Researcher: The target is a YdbS-like PH domain-containing protein from Paenibacillus, and the sequence shown may be only one domain of it. Target sequence: MSNSEELVLWEGKPAGISDRLKEKAKLGILNNTTYKITTQRIIIESGLIGKNIEEVELLRVRDLSVKQSLKDKLIGVGSVTVFSDDISNSSVIFEDIQDAHKVKDIIRKAVREEKSAHNISYRENL
The binder is an antibody Fv, a heavy and a light variable domain. Starting design: VH: EVQLQESGPGLVQPSQSLSITCTVSGFSLTKYYLHWVRQSPGKGLEWLGVILAGPLAFYNAAFISRLSISKDNSKSQVFFKMNSLQTNDTAIYFCVRYAQGKRDGTYWGQGTLVTVSA VL: DVLMTQTPLSLPVSLGDQASISCRSSQTLLLSSGKTNLEWYLQKPGQSPKLLIYKVSNRISGVPDRFSGSGSGTDFTLKISRVEAADLGVYYCFQRLHIPPTFGGGTKLEIK

Backbone model:
């Protein structure tokens, strides 16, 4: 059984003042969102008490995109959308992060690595 | 038995490049990550980077501009190369395999001393 | 980078004493997932560091039960209930929750 070490490759938080962050504040949600990319998954943790955790396995990622509005360009942030084969959640968004294109590239490389390691493990086990 | 051995140059002049080879046995580089850590009197233990089970490597941001890590799985070797050495890069350099679970061990090489001297 | 601050830097003891080593992180290591990759290592002179404790409080196989790790958030402690000669050396805490992983500055456990 392959039991790969899980290593945090990147972490970040929303950096900009967007309409979505203001909307969350109006709903009583504290701005306590953390994004992480590991060697196995993508993690979004939000909330202060009763935290919500969204996770997407790298093996289920299909595609990535970056979106950056004119306001976002002025403050150097963007959003990365991760599209997955997850039945319950076909996409998740890292909103308002610094260096969004670099973060997208990290996710793409980590996905490629995990899919490659999975194929290697199957052949070695057979 | 799991073993890791670092082989490096010992003495390096300032501005030159450092190459260290970690030779491993008792496990496959296709199943484990290999990390690099150094130890110096001035900064203690510092994590430098990792090469994953595939070819992908990640680096400490402080070193990313001058450090590369690669490997040859068939030779059971991991290659560490760092450019533009200065005297404060004098350290013992280790390759490390961290445990993946509570029944697995963490293994460090014996380390190789690299002295950067004018 | 997450700064790991160990105190004391030097801890002189008599054999049989209790020893307590503190490690404080500049950012919380408490995640809602319940996972905290905070480790303790012992390095004896002329040797590589050896892992003693992983995930705050779990002893590696072969580590005596007189070693105990505890803590959460930003404050972590390693206790040794009855120090033996084999326990002497430098202790390091290490976090793998934030990139890059970082070590504490070390605590030298030595005879008075």
């Amino acid at each position: 059984m392959s039991n790969s070490e899980e290593l945090v490759l990147w972490e970040g938080k929303p950096a900009g003042i967007s309409d979505r962050l203001k909307e969350k504040a109006k709903l009583g949600i504290l701005n306590n969102t953390t994004y992480k990319i590991t060697t196995q998954r993508i993690i979004i943790e939000s909330g202060l008490i009763g935290k919500n955790i969204e996770e997407v396995e790298l093996l289920r990622v299909r595609d990535l995109s970056v979106k950056q509005s004119l306001k976002d360009k002025l403050i150097g942030v963007g959003s990365v959308t991760v599209f997955s084969d997850d039945i319950s959640n076909s996409s998740v968004i890292f909103e308002d992060i610094q260096d969004a294109h670099k973060v997208k590239d990290i996710i793409r490389k980590a996905v490629r690595e995990e899919k490659s390691a999975h194929n290697i493990s199957y052949r070695e086990n057979l | 038995e799991v073993q890791l051995q670092e082989s490096g140059p010992g003495l390096v002049q300032p501005s030159q490049s450092l190459s260290i080879t970690c030779t491993v046995s008792g496990f496959s580089l296709t199943k484990y990550y290999l990390h690099w850590v150094r130890q110096s009197p001035g900064k203690g233990l510092e994590w430098l980077g990792v090469i994953l089970a595939g070819p992908l490597a990640f680096y400490n941001a402080a070193f990313i501009s001058r450090l590369s890590i690669s490997k040859d799985n068939s030779k059971s070797q991991v290659f560490f190369k760092m450019n533009s050495l200065q005297t404060n890069d004098t350290a013992i350099y280790f390759c490390v395999r961290y445990a993946q679970g509570k029944r697995d061990g963490t293994y460090w090489g014996q380390g190789t001393l690299v002295t950067v001297s004018a | 980078d997450v700064l790991m601050t160990q105190t004391p830097l030097s801890l002189p003891v008599s054999l049989g004493d209790q020893a307590s080593i503190s490690c404080r992180s500049s950012q919380t290591l408490l995640l809602s997932s319940g996972k905290t990759n905070l480790e303790w290592y012992l390095q004896k002179p002329g040797q590589s560091p050896k892992l003693l404790i992983y995930k705050v409080s779990n002893r590696i196989s072969g580590v005596p039960d007189r070693f105990s790790g505890s803590g959460s958030g930003t404050d972590f402690t390693l206790k040794i209930s009855r120090v033996e000669a084999a326990d002497l050396g430098v202790y390091y805490c290490f976090q793998r929750l934030h990139i890059p992983p970082t070590f504490g500055g070390g605590t030298k456990l030595e005879i008075k």
Where does it sit on the target?

Modeller: On a strongly acidic face. One part is a target helix carrying Lys109, Arg112, Glu113, Glu114, Ala117, Ile120 and Glu124. Beside it lie the N-terminal stretch around Ser4, Glu5, Leu7 and Val8, and strands that include Glu11, Lys36, Thr39, Glu45 and Ile53. In the starting pose, heavy Lys31 forms a salt bridge with Glu124 and light Arg96 forms one with Glu5. Heavy Tyr33 and Leu52 cover Thr39, and light His98 hydrogen-bonds to Glu11. Antibody residues are numbered sequentially along each chain. Every pose and every effect on binding here comes from a structure prediction model scoring the interface, not from an experiment.

Researcher: Trial 1 has two edits: arginine in place of heavy Ala53, in the second heavy loop, and glutamate in place of light Lys35, in the first light loop. What happens?

Modeller: The pair is predicted to stabilize the complex, and both edits enter the template. Ala53 offers only a backbone hydrogen bond to Glu113. Arg53 keeps that, adds a salt bridge with Glu114 and a hydrogen bond to Ser4, and lies against Ala117. Light residue 35 has no steady target contact before or after. A positive side chain plausibly suits this acidic helix, though no variant separates the two edits.

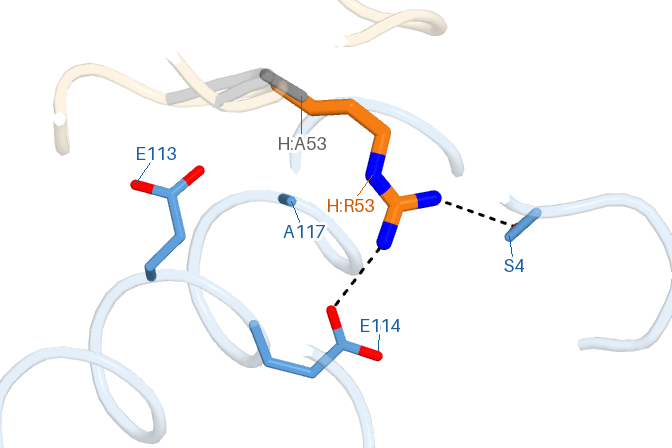
Arginine in place of heavy Ala53, with target residues Ser4, Glu113, Glu114 and Ala117; the old side chain is gray, the new one orange and the target blue. Each close-up shows one of several predicted models, with close polar atoms joined by dashes; some don't hold up in repeat predictions, and the text doesn't count them.

Researcher: Trial 2 puts asparagine in place of heavy Leu52, in the same loop. Does the template change?

Modeller: No. The edit is far inferior by the score, and Leu52 stays. The leucine rests against Thr39 and Glu113; with asparagine, the model no longer settles on a reliable pose, so there are no new contacts to read. Loss of a greasy side chain may contribute, but that is only an inference.

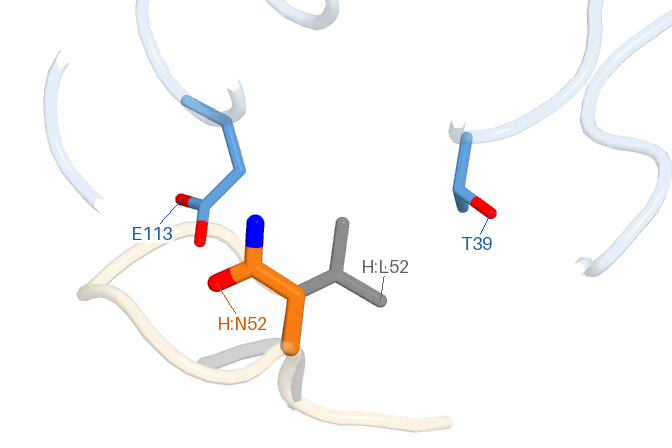
Asparagine in place of heavy Leu52, laid onto the earlier design's pose, with target residues Thr39 and Glu113.

Researcher: Trial 3 turns to the first heavy loop, with glutamine in place of Tyr33. How does it fare?

Modeller: Predicted affinity falls, so Tyr33 stays. The tyrosine side chain hydrogen-bonds to the backbone of Glu5 and to Thr39, and it also lies against both residues. Gln33 keeps the Glu5 contacts but loses Thr39. Elsewhere, light Arg96 loses its salt bridge with Glu5 and heavy Arg53 its bond to Ser4, while light Ile99 gains a backbone hydrogen bond to Glu11. Glutamine has no aromatic ring, which probably leaves Thr39 less well covered.

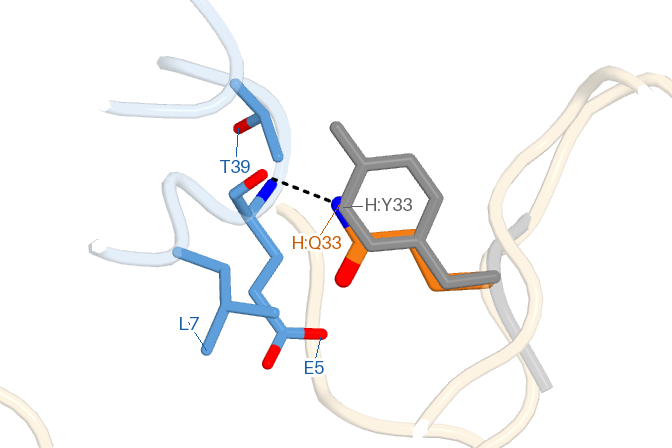
Glutamine in place of heavy Tyr33, with target residues Glu5, Leu7 and Thr39.

Researcher: Trial 4 goes back to heavy Leu52, this time with isoleucine in its place. Does a closer relative behave differently?

Modeller: It does not: the edit is predicted to destabilize the complex severely, and the template is unchanged. Once more the model finds no dependable pose, so the leucine's contacts with Thr39 and Glu113 have no counterpart to compare. Isoleucine is as greasy as leucine, so loss of greasiness cannot be the whole story at this position. The contacts do not explain the result.

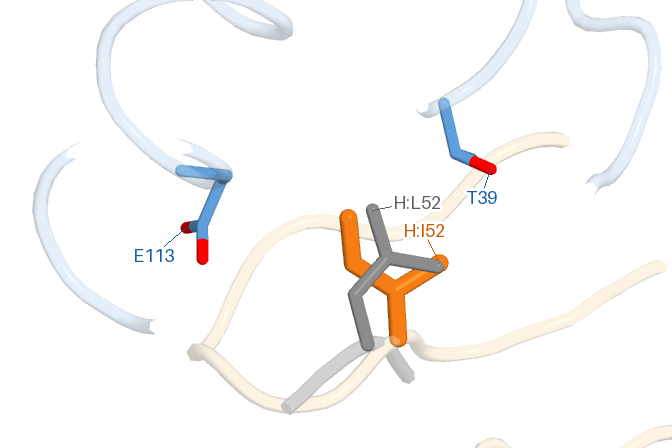
Isoleucine in place of heavy Leu52, with target residues Thr39 and Glu113.

Researcher: Trial 5 changes two neighbours in the first light loop: glutamate in place of Ser32 and threonine in place of Ser33. What is the effect?

Modeller: Essentially none by the score, so both serines remain. Ser32 only grazes Glu45 and Ile53, and Ser33 has no steady contact. Glu32 now rests against Lys51 and Ile53, and Thr33 also reaches Ile53. The added contacts bring no predicted gain; possibly a negative charge near Glu45 offsets them.

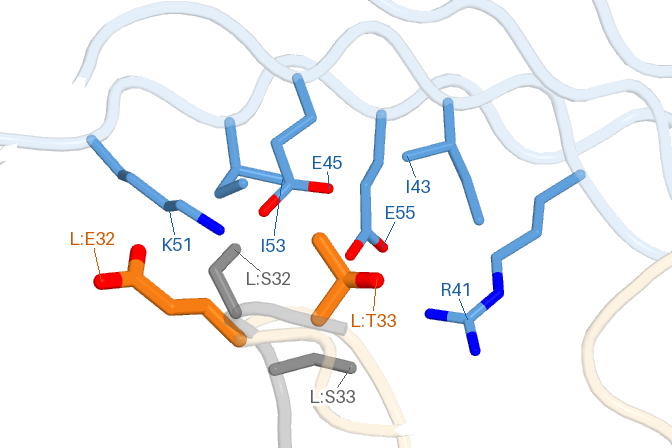
Glutamate in place of light Ser32 and threonine in place of light Ser33, with target residues Arg41, Ile43, Glu45, Lys51, Ile53 and Glu55.

Researcher: Trial 6 places tyrosine at light His98, in the third light loop. Which is preferred?

Modeller: Tyrosine: predicted affinity rises, and Tyr98 joins the template. His98 hydrogen-bonds to Glu11 and sits against it. Tyr98 keeps that hydrogen bond, adds one to Lys36 and covers Val8. Light Ser32 also gains a hydrogen bond to Glu55, whereas heavy Val50 loses Leu7, Leu52 loses Thr39 and Arg53 loses Ser4. A larger aromatic ring that still carries a polar group plausibly suits this mix of greasy and charged neighbours.

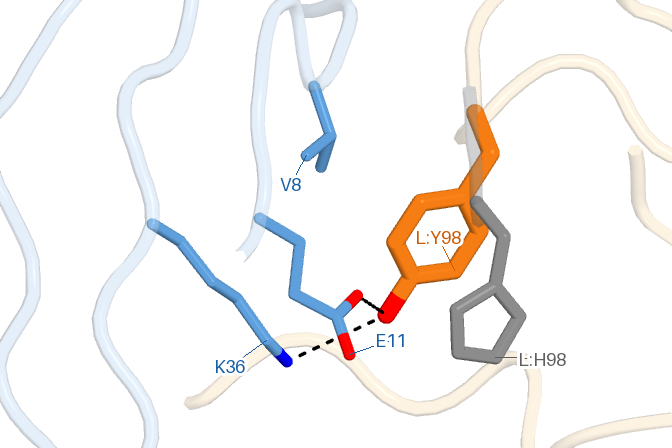
Tyrosine in place of light His98, with target residues Val8, Glu11 and Lys36.

Researcher: Trial 7 returns to the light pair, with threonine in place of Ser32 and asparagine in place of Ser33. Is there a shift?

Modeller: The score hardly moves, and the template keeps its serines. Ser32 now touches Ile53 and hydrogen-bonds to Glu55; Thr32 retains both contacts and adds a hydrogen bond to Arg41. Ser33 merely brushes Arg41, and Asn33 has no steady contact. Heavy Thr30 loses its contact with Glu124, which may balance the gain.

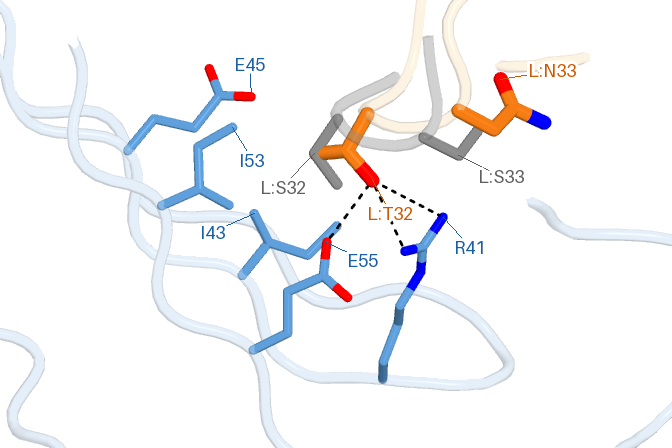
Threonine in place of light Ser32 and asparagine in place of light Ser33, with target residues Arg41, Ile43, Glu45, Ile53 and Glu55.

Researcher: Trial 8 moves to the third heavy loop, with serine in place of Gln100. What does the shorter side chain do?

Modeller: It leaves the predicted affinity about level, so Gln100 stays. The glutamine lies against Asn3 and Ser4. Ser100 instead makes a backbone hydrogen bond to Ser4, and heavy Arg53 moves onto Asn3. One set of modest contacts seems to replace another.

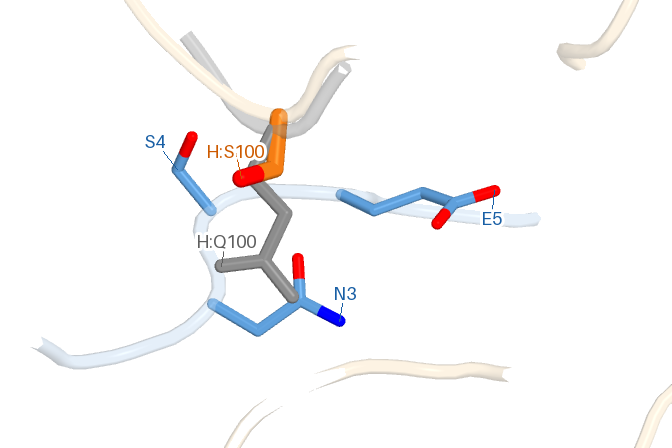
Serine in place of heavy Gln100, with target residues Asn3, Ser4 and Glu5.

Researcher: Trial 9 puts glycine in place of heavy Leu52. What does removing the side chain altogether do?

Modeller: It is superior by the score, and Gly52 enters the template. In the current pose Leu52 touches only Glu113, and Gly52 just grazes it. Nearby, though, Pro55 meets Ser116, Leu56 reaches Arg112 and the backbone of Ala57 hydrogen-bonds to Lys109. Heavy Tyr33 pays for this, losing Leu7 and its hydrogen bonds to Thr39 and the Glu5 backbone. Perhaps the absence of a side chain lets the loop settle closer to the helix. Asparagine and isoleucine were tried before Tyr98 was in place, so the comparison is not exact.

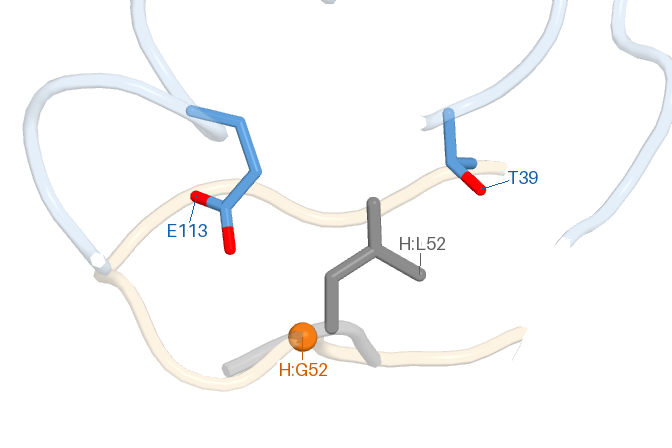
Glycine in place of heavy Leu52, with target residues Thr39 and Glu113.

Researcher: Trial 10 combines tyrosine in place of heavy Gly52 with tyrosine in place of light Arg96. How does the pair score?

Modeller: Far below the template, which keeps Gly52 and Arg96. No trustworthy pose emerges. Arg96 holds a salt bridge with Glu5 that an uncharged tyrosine cannot make, and a bulky residue at 52 may crowd the loop. Either edit, or both, could be responsible.

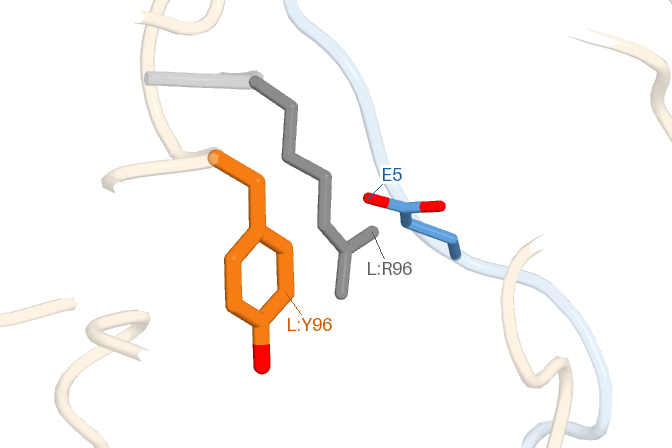
Tyrosine in place of light Arg96, with target residue Glu5.

Researcher: Trial 11 also pairs two edits: alanine in place of heavy Gly54 and aspartate in place of light Tyr98. What is the outcome?

Modeller: The pair is predicted to destabilize the complex strongly, and neither is kept. The backbone of Gly54 hydrogen-bonds to Glu113, while Tyr98 covers Val8 and hydrogen-bonds to Lys36. The model gives no firm pose for the variant. Aspartate loses the aromatic ring and brings negative charge near Glu11, a plausible handicap, but the trial cannot divide the blame.

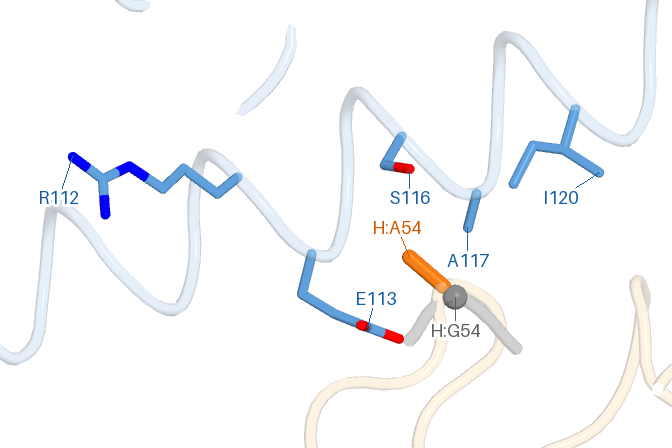
Alanine in place of heavy Gly54, with target residues Arg112, Glu113, Ser116, Ala117 and Ile120.

Researcher: Trial 12 edits heavy Gly54 alone, with asparagine in its place. Does that change the picture?

Modeller: Predicted affinity drops sharply again, so Gly54 stays. The pose is unreliable here too, and the fate of the backbone bond to Glu113 cannot be read. A side chain may simply be too large where this loop meets the helix. This trial shows that asparagine at 54 is enough for a large predicted loss; alanine remains untested by itself.

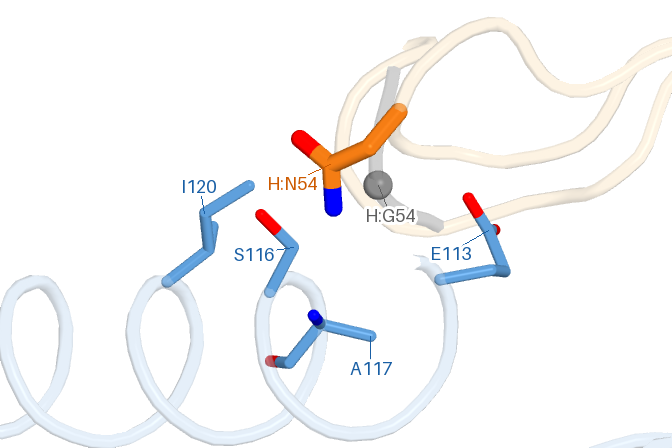
Asparagine in place of heavy Gly54, with target residues Glu113, Ser116, Ala117 and Ile120.

Researcher: Trial 13 puts serine in place of heavy Ala99, in the third heavy loop. Any consequence?

Modeller: Very little: the score is about the same, and Ala99 remains. Both residues make only slight contact with Glu5. Light Ser32 loses a hydrogen bond to Glu45, with no clear cost. So small a change at the margin of the interface would be expected to matter little.

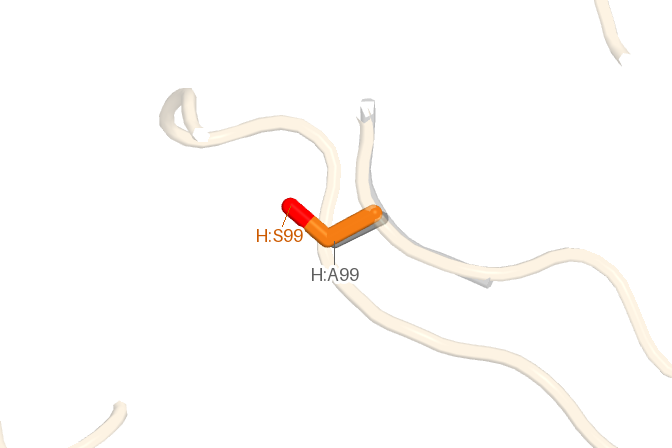
Serine in place of heavy Ala99, with no target residue close enough to be drawn.

Researcher: Trial 14 puts glutamate in place of heavy Ala57, in the second heavy loop. Lys109 is on that helix, so does a negative charge help?

Modeller: It is far inferior by the score, and Ala57 stays. The alanine's backbone hydrogen bond to Lys109 disappears, and Glu57 finds no steady partner. Heavy Tyr33 and His35 also lose their contacts with Glu5. Arg53 does gain a salt bridge with Glu113, and Lys31 meets Glu124, yet the score still falls. Repulsion from the helix's glutamates may play a part, though the contacts alone do not account for so large a drop.

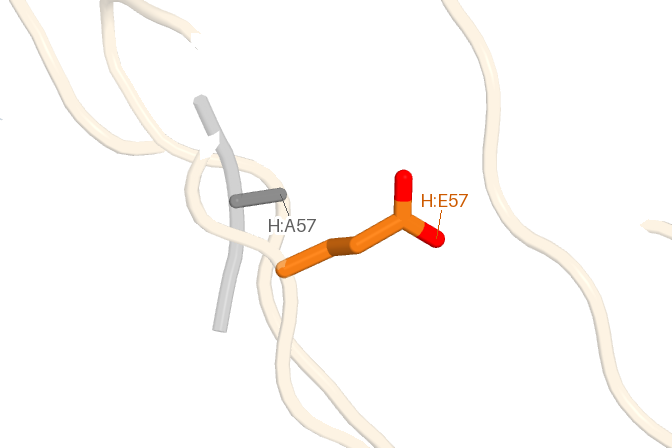
Glutamate in place of heavy Ala57, with no target residue close enough to be drawn.

Researcher: Trial 15 pairs isoleucine in place of heavy Leu56 with serine in place of light Pro101. Where does that land?

Modeller: Level with the template, which is left as it is. Ile56 reproduces every contact of Leu56: Lys109, Arg112 and Glu113, plus the backbone hydrogen bond to Glu113. Ser101 loses Pro101's contact with Leu7, while heavy Tyr33 regains Leu7 and Thr39. Similar size and greasiness probably explain why Ile56 fits so well, but the score reflects both edits together.

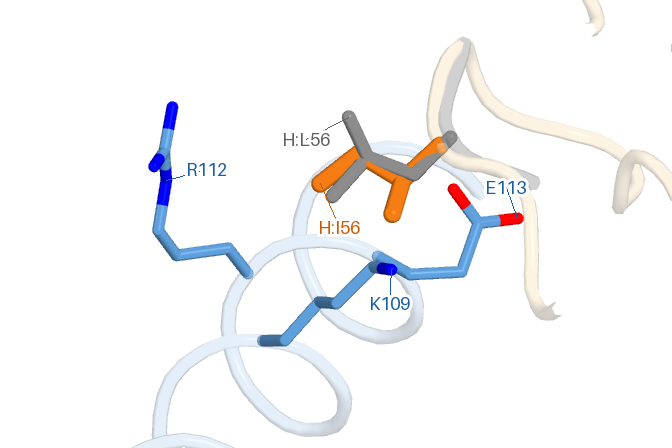
Isoleucine in place of heavy Leu56, with target residues Lys109, Arg112 and Glu113.

Researcher: Which design stands as the overall best, and how does it compare with the start?

Modeller: It is the template from trial 9, carrying heavy Arg53 and Gly52 and light Glu35 and Tyr98. It is far superior to the start by the score, with a confidently predicted interface. Whether it binds in reality is unknown. Final design: VH: EVQLQESGPGLVQPSQSLSITCTVSGFSLTKYYLHWVRQSPGKGLEWLGVIGRGPLAFYNAAFISRLSISKDNSKSQVFFKMNSLQTNDTAIYFCVRYAQGKRDGTYWGQGTLVTVSA VL: DVLMTQTPLSLPVSLGDQASISCRSSQTLLLSSGETNLEWYLQKPGQSPKLLIYKVSNRISGVPDRFSGSGSGTDFTLKISRVEAADLGVYYCFQRLYIPPTFGGGTKLEIK

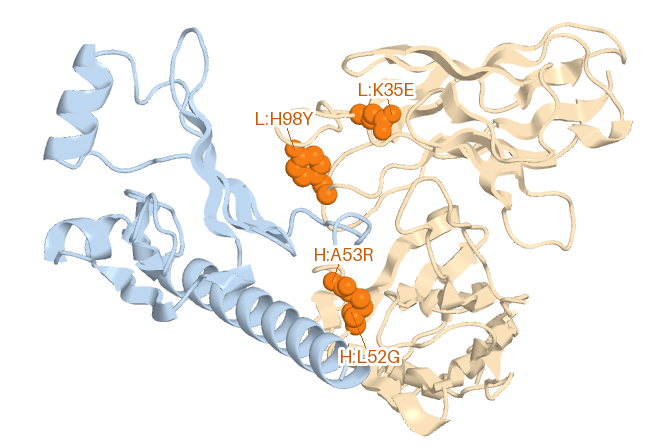
The whole final complex, with the target pale blue, the binder pale orange and the side chains that differ from the start shown as orange spheres.

Researcher: What, then, does this target want from a binder?

Modeller: The predictions favor a second heavy loop that lies close to the acidic helix. At heavy 53 they favor a long, positive side chain that can reach Glu114 and Ser4, although arginine arrived together with light Glu35. At 52 glycine is preferred; leucine scores lower, and asparagine and isoleucine fail badly on an earlier template. At 54 glycine looks important, since asparagine alone is very costly. At 57 a small residue is favored over glutamate, while a greasy residue at 56 keeps contact with the helix.

Around the N-terminal stretch, an aromatic residue suits heavy 33, where glutamine scores worse. Light 98 favors tyrosine over histidine, touching Val8 and Lys36. Light Arg96 is worth keeping for its salt bridge with Glu5, though its replacement was only tried alongside another edit.

Light 32 and 33 and heavy 99 and 100 tolerate the edits tried, with little predicted gain. What the predictions advise against is bulk at heavy 52 or 54 and added negative charge facing the glutamates, with the caution that tyrosine at 52 and aspartate at light 98 were never tested alone.